# Side-chain preferences of a nanobody against a FeoA-like protein

The nanobody covers a largely nonpolar patch of strand and loop on its target, a ferrous iron transporter FeoA-like domain-containing protein from Gammaproteobacteria. Around the patch lie a helix, positively charged side chains and both ends of the target chain.

Target sequence: MTHVSHSVDAADSRSLWSLSVDERAYVAFVSDHDGDNICQRLADMGFLAGRSVTCLVTTGFGAPRVYAVGGSTYSIDKRTAQLIRVVNERPA

Starting nanobody sequence: QLQLVESGGGLVQAGGSMRLSCAASRNVYIYEIGWHRQAPGKQRELVAKILGGITDYADSVKGRFTISRDNTKNTVYLQMNSLKVEDTAVYYCAALMTEGGLSYWGQGTQVTVSS

Numbering is sequential along each chain and follows no antibody scheme. The binder's CDR1 loop lies against target residues 28–30 and the helix bearing Cys39, Gln40 and Ala43. CDR3 reaches target Arg51 and the chain ends, and both loops meet target Leu48 and Ala49.

All structures here, and every gain, loss or tie, are computed rather than measured. Each candidate is made from and compared with the current lead, initially the starting nanobody.

## 1. Ile30→Leu

Binder Ile30, in CDR1, rests against target Phe29, Val30, Leu48 and Ala49 and shares a backbone hydrogen bond with Ala49. As for Ile30→Leu, the binder ends up with weaker predicted binding, and the mutation is dropped. No reliable bound arrangement emerges. Since leucine is similarly sized and nonpolar, side-chain shape probably matters here.

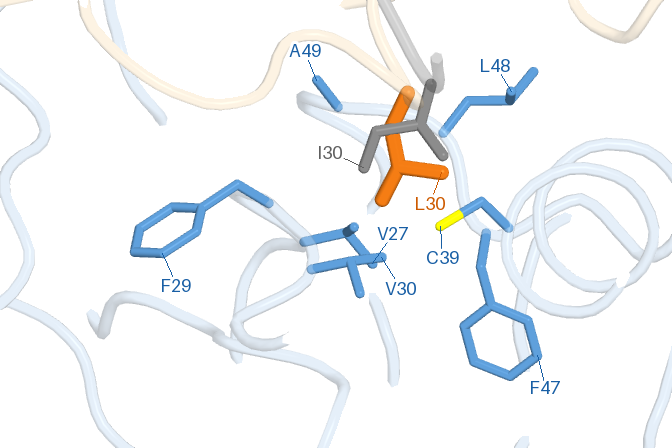
Ile30→Leu is shown near target Phe29, Val30, Leu48 and Ala49, with the old side chain gray, the new one orange and target residues blue. In every panel, a dashed line is a polar contact in that particular model; some don't hold up in repeat predictions, and the text doesn't count them.

## 2. Thr98→Val

In CDR3, binder Thr98 touches target Leu48 and hydrogen bonds to the Ala49 backbone through both its backbone and its hydroxyl. With Thr98→Val in place, the binder is predicted to outperform the current lead by a wide margin, and the mutation is carried forward.

Val98 keeps the Leu48 contact and the backbone bond, while binder Leu102 gains contact with target His6. A methyl group likely suits the nonpolar surroundings well enough to outweigh the lost hydroxyl bond.

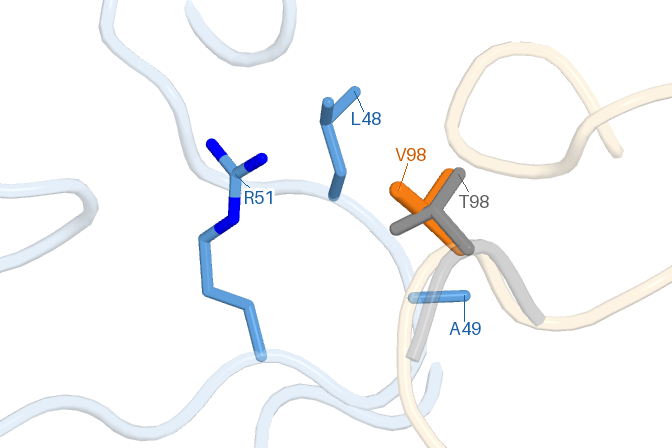
Thr98→Val is shown with target Leu48, Ala49 and Arg51.

## 3. Ile30→Arg

This candidate puts a long, charged side chain where binder Ile30 meets the nonpolar patch around target Phe29 and Leu48. Following Ile30→Arg, the target is expected to be bound far more weakly than by the current lead. The complex cannot be modelled with confidence; arginine may be too large or too costly to bury.

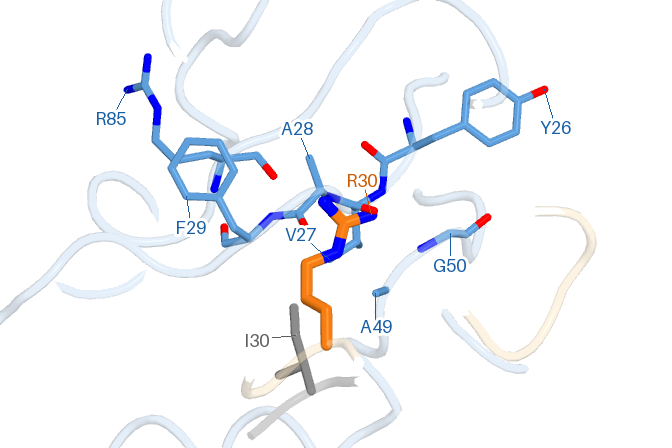
Ile30→Arg is overlaid on the current lead's pose, with target Tyr26, Phe29, Ala49 and Arg85.

## 4. Glu99→Tyr

Binder Glu99, in CDR3, lies against target Arg51, forms a salt bridge with it and shares a backbone hydrogen bond with Ala49. As for Glu99→Tyr, predicted binding ends up much worse. The binder's placement becomes uncertain, plausibly because a neutral ring cannot replace the charge pairing.

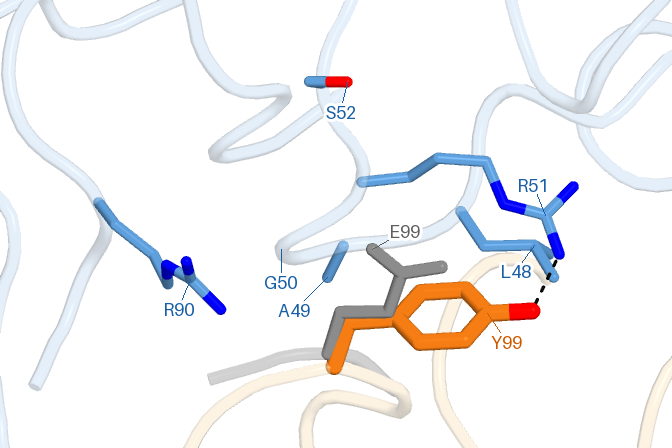
Glu99→Tyr appears beside target Ala49, Arg51 and Arg90.

## 5. Arg26→Gly

Binder Arg26, in CDR1, leans on the ring of target Phe29. With Arg26→Gly in place, the binder is predicted to fall far short of the current lead. Its contacts cannot be assigned reliably. Glycine leaves no side chain to cover Phe29 and may also loosen the loop.

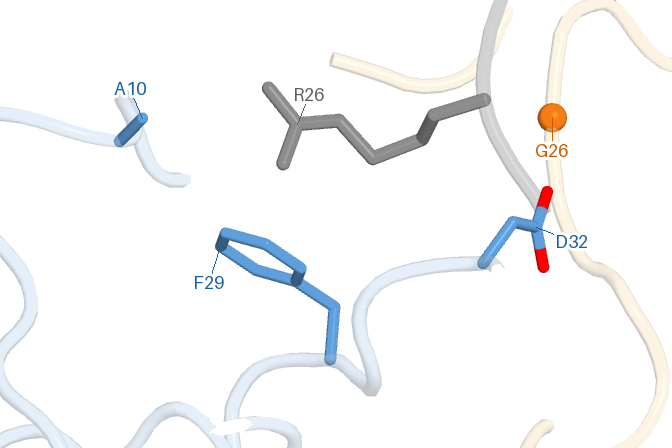
Arg26→Gly is shown with target Ala10, Phe29 and Asp32.

## 6. Val98→Lys

Binder Val98 touches target Leu48 and pairs its backbone with that of Ala49. Following Val98→Lys, modelled binding is far weaker than the current lead's, so valine stays. No convincing complex forms. Lysine's length and charge probably suit neither nonpolar Leu48 nor the nearby target Arg51.

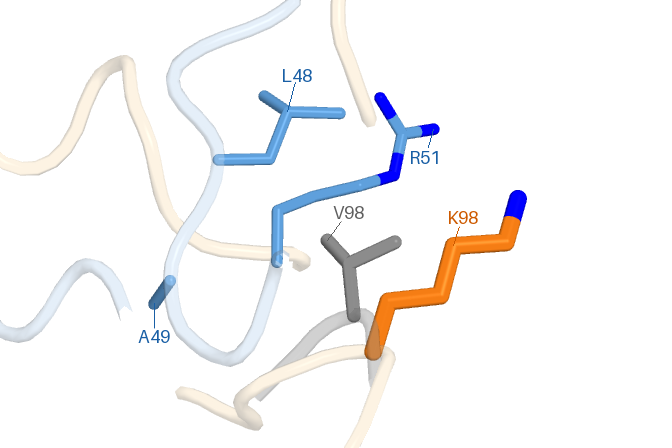
Val98→Lys appears beside target Leu48, Ala49 and Arg51.

## 7. Leu96→Asn

Binder Leu96, early in CDR3, has no persistent contact with the target. As for Leu96→Asn, the binder ends up with better predicted binding, and this candidate becomes the current lead, with Val98 retained.

Asn96 has no persistent contact either, so the interface does not explain the gain. An effect on the shape of CDR3 is possible.

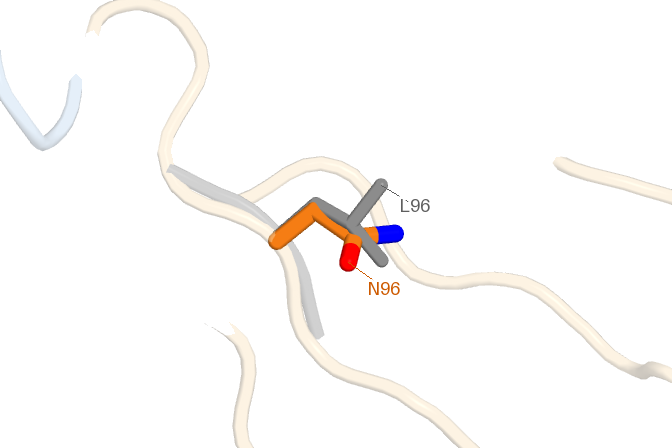
Leu96→Asn is shown with no target residue close enough to draw.

## 8. Arg26→Val

Here a short, branched side chain replaces binder Arg26, which rests on target Phe29. With Arg26→Val in place, the binder is expected to underperform the current lead. Val26 only grazes Phe29, and the backbone hydrogen bond between binder Leu102 and target Ala92 disappears. Valine seems to lack the reach to cover the ring.

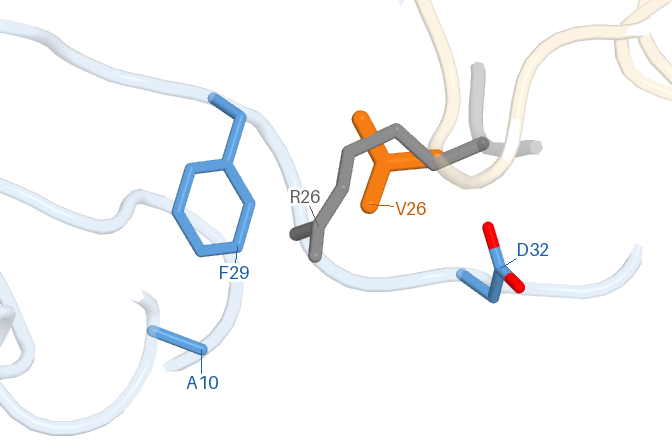
Arg26→Val is shown with target Ala10, Phe29 and Asp32.

## 9. Tyr31→Asn

Binder Tyr31, in CDR1, hydrogen bonds to the backbone of target Ala28 and lies against Ala49. Following Tyr31→Asn, the target is predicted to be bound much less well than by the current lead. No dependable pose results. Asparagine can form hydrogen bonds but is probably too short to reproduce tyrosine's bonding and packing.

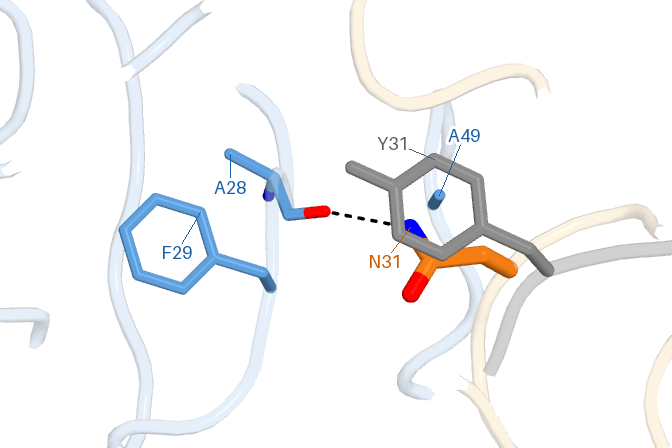
Tyr31→Asn appears beside target Ala28, Phe29 and Ala49.

## 10. Leu51→Glu

Binder Leu51, in CDR2, only brushes target Leu48. As for Leu51→Glu, computed binding ends up far worse. Glu51 makes the same marginal contact, leaving the loss unexplained by contacts alone. A charge beside the nonpolar patch may be costly, or leucine may support neighbouring binder loops.

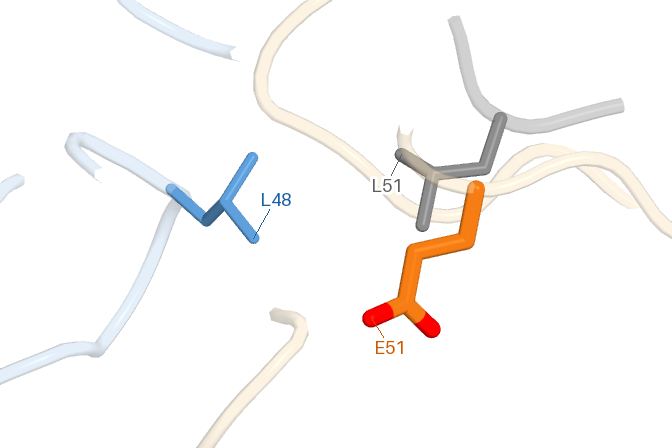
Leu51→Glu is shown with target Leu48.

## 11. Gly100→Ile

Binder Gly100, in CDR3, makes glancing contact with target Pro91. With Gly100→Ile in place, the binder is predicted to trail the current lead by a long way. Its position on the target is unresolved. A bulky, branched residue may crowd the site or prevent a turn that glycine allows.

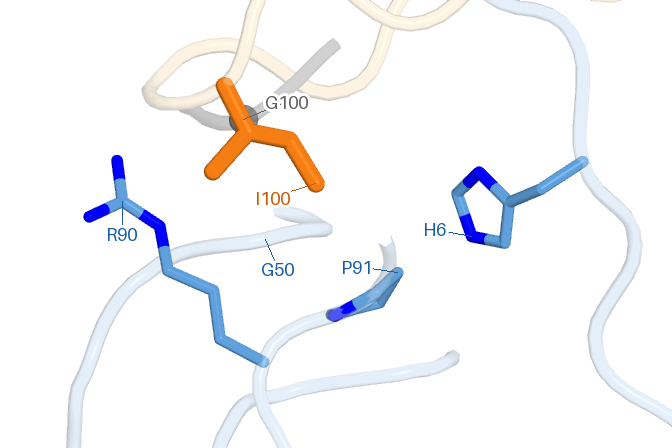
Gly100→Ile appears among target His6, Gly50, Arg90 and Pro91.

## 12. Ile30→His

This mutation brings a polar ring to binder position 30, where isoleucine touches target Phe29, Val30, Leu48 and Ala49. Following Ile30→His, the target is expected to be bound less well than by the current lead.

His30 keeps the backbone bond to Ala49 but no longer packs against it. It adds a hydrogen bond to the target Val30 backbone, and binder Asn27 gains bonds to target Val30 and Asp32. These apparently fail to offset a poorer fit.

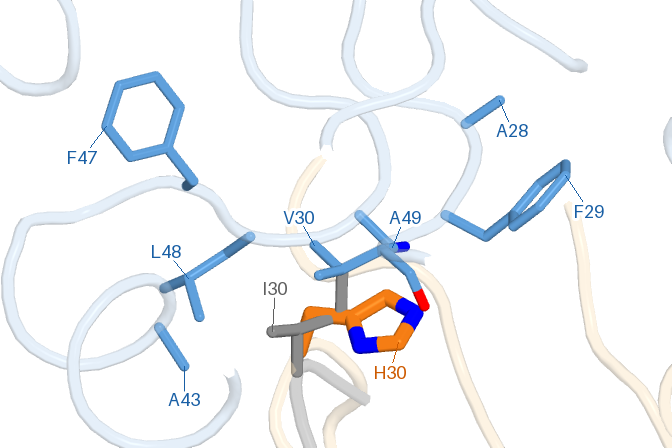
Ile30→His is shown with target Phe29, Val30, Leu48 and Ala49.

## 13. Tyr104→Asn

Binder Tyr104, in CDR3, rests on target Ser7 and hydrogen bonds to the Val8 backbone. As for Tyr104→Asn, the binder ends up with much weaker predicted binding. Asn104 still touches Ser7, but the Val8 bond is lost, as is binder Leu102's bond to target Ala92. Tyrosine's reach likely helps secure the target's N-terminal segment.

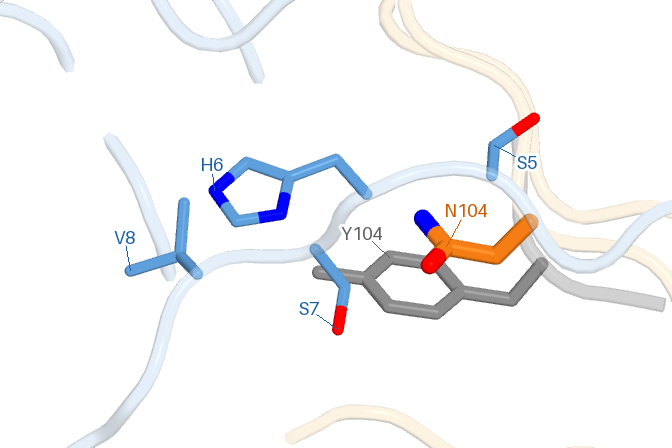
Tyr104→Asn appears beside target Ser5, His6, Ser7 and Val8.

## 14. Arg26→Tyr

An aromatic side chain now replaces binder Arg26 at its contact with target Phe29. With Arg26→Tyr in place, the binder is predicted to underperform the current lead. Tyr26 still lies against Phe29, but binder Leu102 loses its backbone bond to target Ala92. Contact alone appears insufficient; arginine's flexible length or charge may contribute.

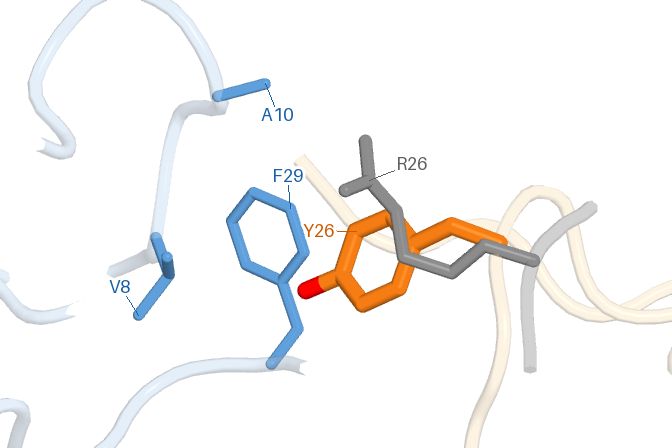
Arg26→Tyr is shown with target Val8, Ala10 and Phe29.

## 15. Ser103→Asn

Binder Ser103, in CDR3, makes no lasting target contact. Following Ser103→Asn, modelled binding is weaker than the current lead's. Asn103 also stays off the target, but neighbouring Leu102 loses its backbone bond to target Ala92, suggesting that the larger side chain shifts the loop.

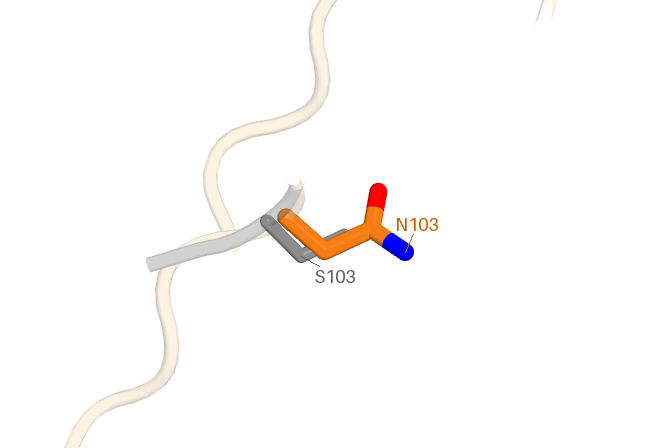
Ser103→Asn is shown with no target residue near enough to include.

## 16. Leu102→Gly

Binder Leu102, in CDR3, bridges the target's chain ends, touching His6, Ser7, Pro91 and Ala92 and sharing a backbone bond with Ala92. As for Leu102→Gly, predicted binding ends up worse.

Gly102 keeps only the backbone bond, and binder Gln1 loses its hydrogen bond to target Ser7. Binder Met97 now touches target Val8, and binder Gly101 gains a backbone bond to target Pro91, but these seem not to replace leucine's packing.

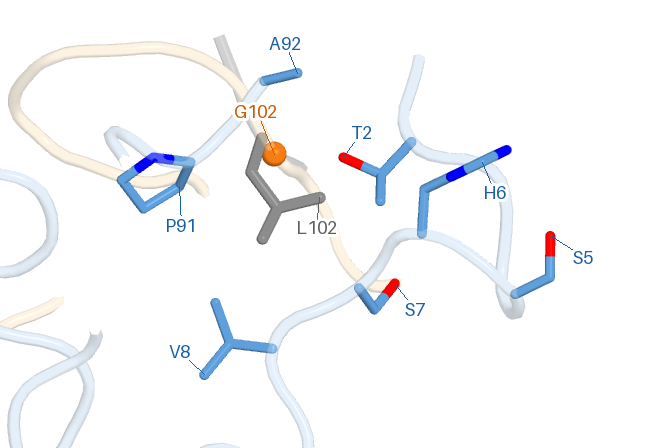
Leu102→Gly appears among target His6, Ser7, Pro91 and Ala92.

## 17. Ser103→Leu

This candidate swaps binder Ser103, which has no stable target contact, for a larger nonpolar residue. With Ser103→Leu in place, the binder is expected to fall far below the current lead.

Leu103 has no stable contact either. Binder Leu51 settles against target Leu48, but binder Leu102 loses its packing on target Ser7 and its bond to Ala92. As with asparagine, added bulk may displace the loop.

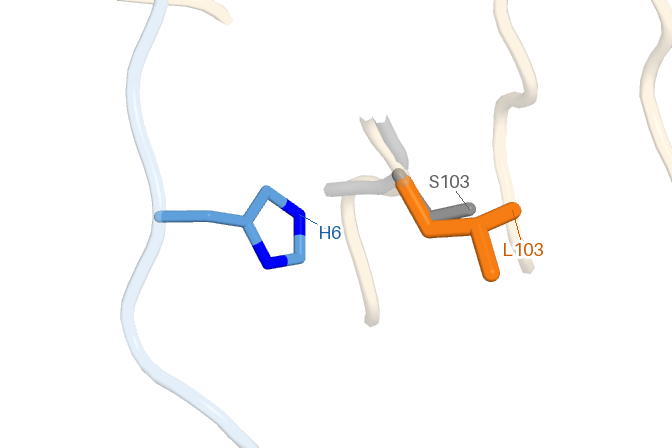
Ser103→Leu is shown with target His6.

## 18. Glu99→Asn

Binder Glu99 supplies the salt bridge to target Arg51 and a backbone bond to Ala49. Following Glu99→Asn, the target is predicted to be bound far less well than by the current lead. No trustworthy arrangement is found. Since a small neutral residue fares poorly just as tyrosine does, the negative charge is probably what counts.

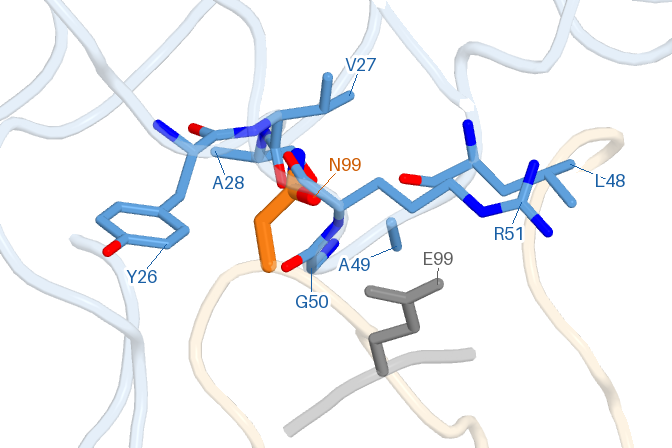
Glu99→Asn is overlaid on the current lead's pose, with target Leu48, Ala49, Gly50 and Arg51.

## 19. Ile30→Gln

A flexible, neutral amide replaces binder Ile30 against target Phe29, Val30, Leu48 and Ala49. As for Ile30→Gln, predicted binding ends up about as good as before, and the current lead keeps isoleucine.

Gln30 loses Phe29 but retains the other contacts and hydrogen bonds to the backbones of target Cys39 and Phe47. Binder Asn27 gains a bond to target Val30, while binder Leu102 loses its bond to target Ala92. The new polar contacts plausibly balance the losses.

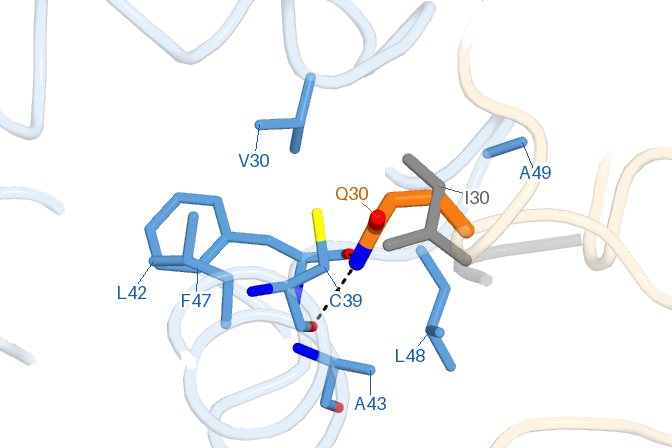
Ile30→Gln is shown with target Val30, Cys39, Phe47, Leu48 and Ala49.

## The best design

The best design carries Thr98→Val + Leu96→Asn. It is predicted to bind far better than the starting nanobody, and its interface is modelled with moderate confidence.

Final sequence: QLQLVESGGGLVQAGGSMRLSCAASRNVYIYEIGWHRQAPGKQRELVAKILGGITDYADSVKGRFTISRDNTKNTVYLQMNSLKVEDTAVYYCAANMVEGGLSYWGQGTQVTVSS

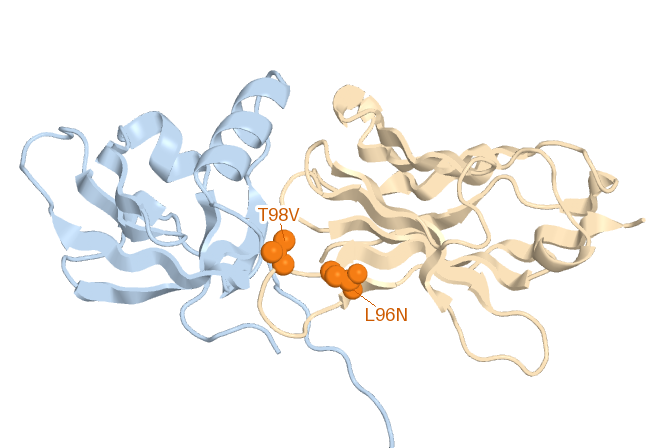
The final complex has the target in pale blue and the binder in pale orange, with the side chains from Thr98→Val + Leu96→Asn as orange spheres.

## What this target wants from a binder

The predictions favor an interface centred on target Leu48 and Ala49, with binder positions 30, 98 and 99 bonding backbone to backbone with Ala49. Position 98 does best with compact, nonpolar valine, and position 99 with a glutamate facing target Arg51. Position 30 appears to depend on fit: isoleucine and glutamine serve about equally, while leucine, histidine and especially arginine fall short.

Around this centre, the models favor binder Arg26 over target Phe29, tyrosines at binder positions 31 and 104 to reach the target backbone, and binder Leu102 between the target's chain ends. Binder positions with little or no contact matter too, with Leu51, Asn96, Gly100 and Ser103 preferred among those tried.

The predictions argue against positive charge at binder positions 30 and 98, negative charge at 51, and loss of the charge at 99. They also disfavor shortening the side chains at 26, 31, 102 and 104, or adding bulk at 100 and 103.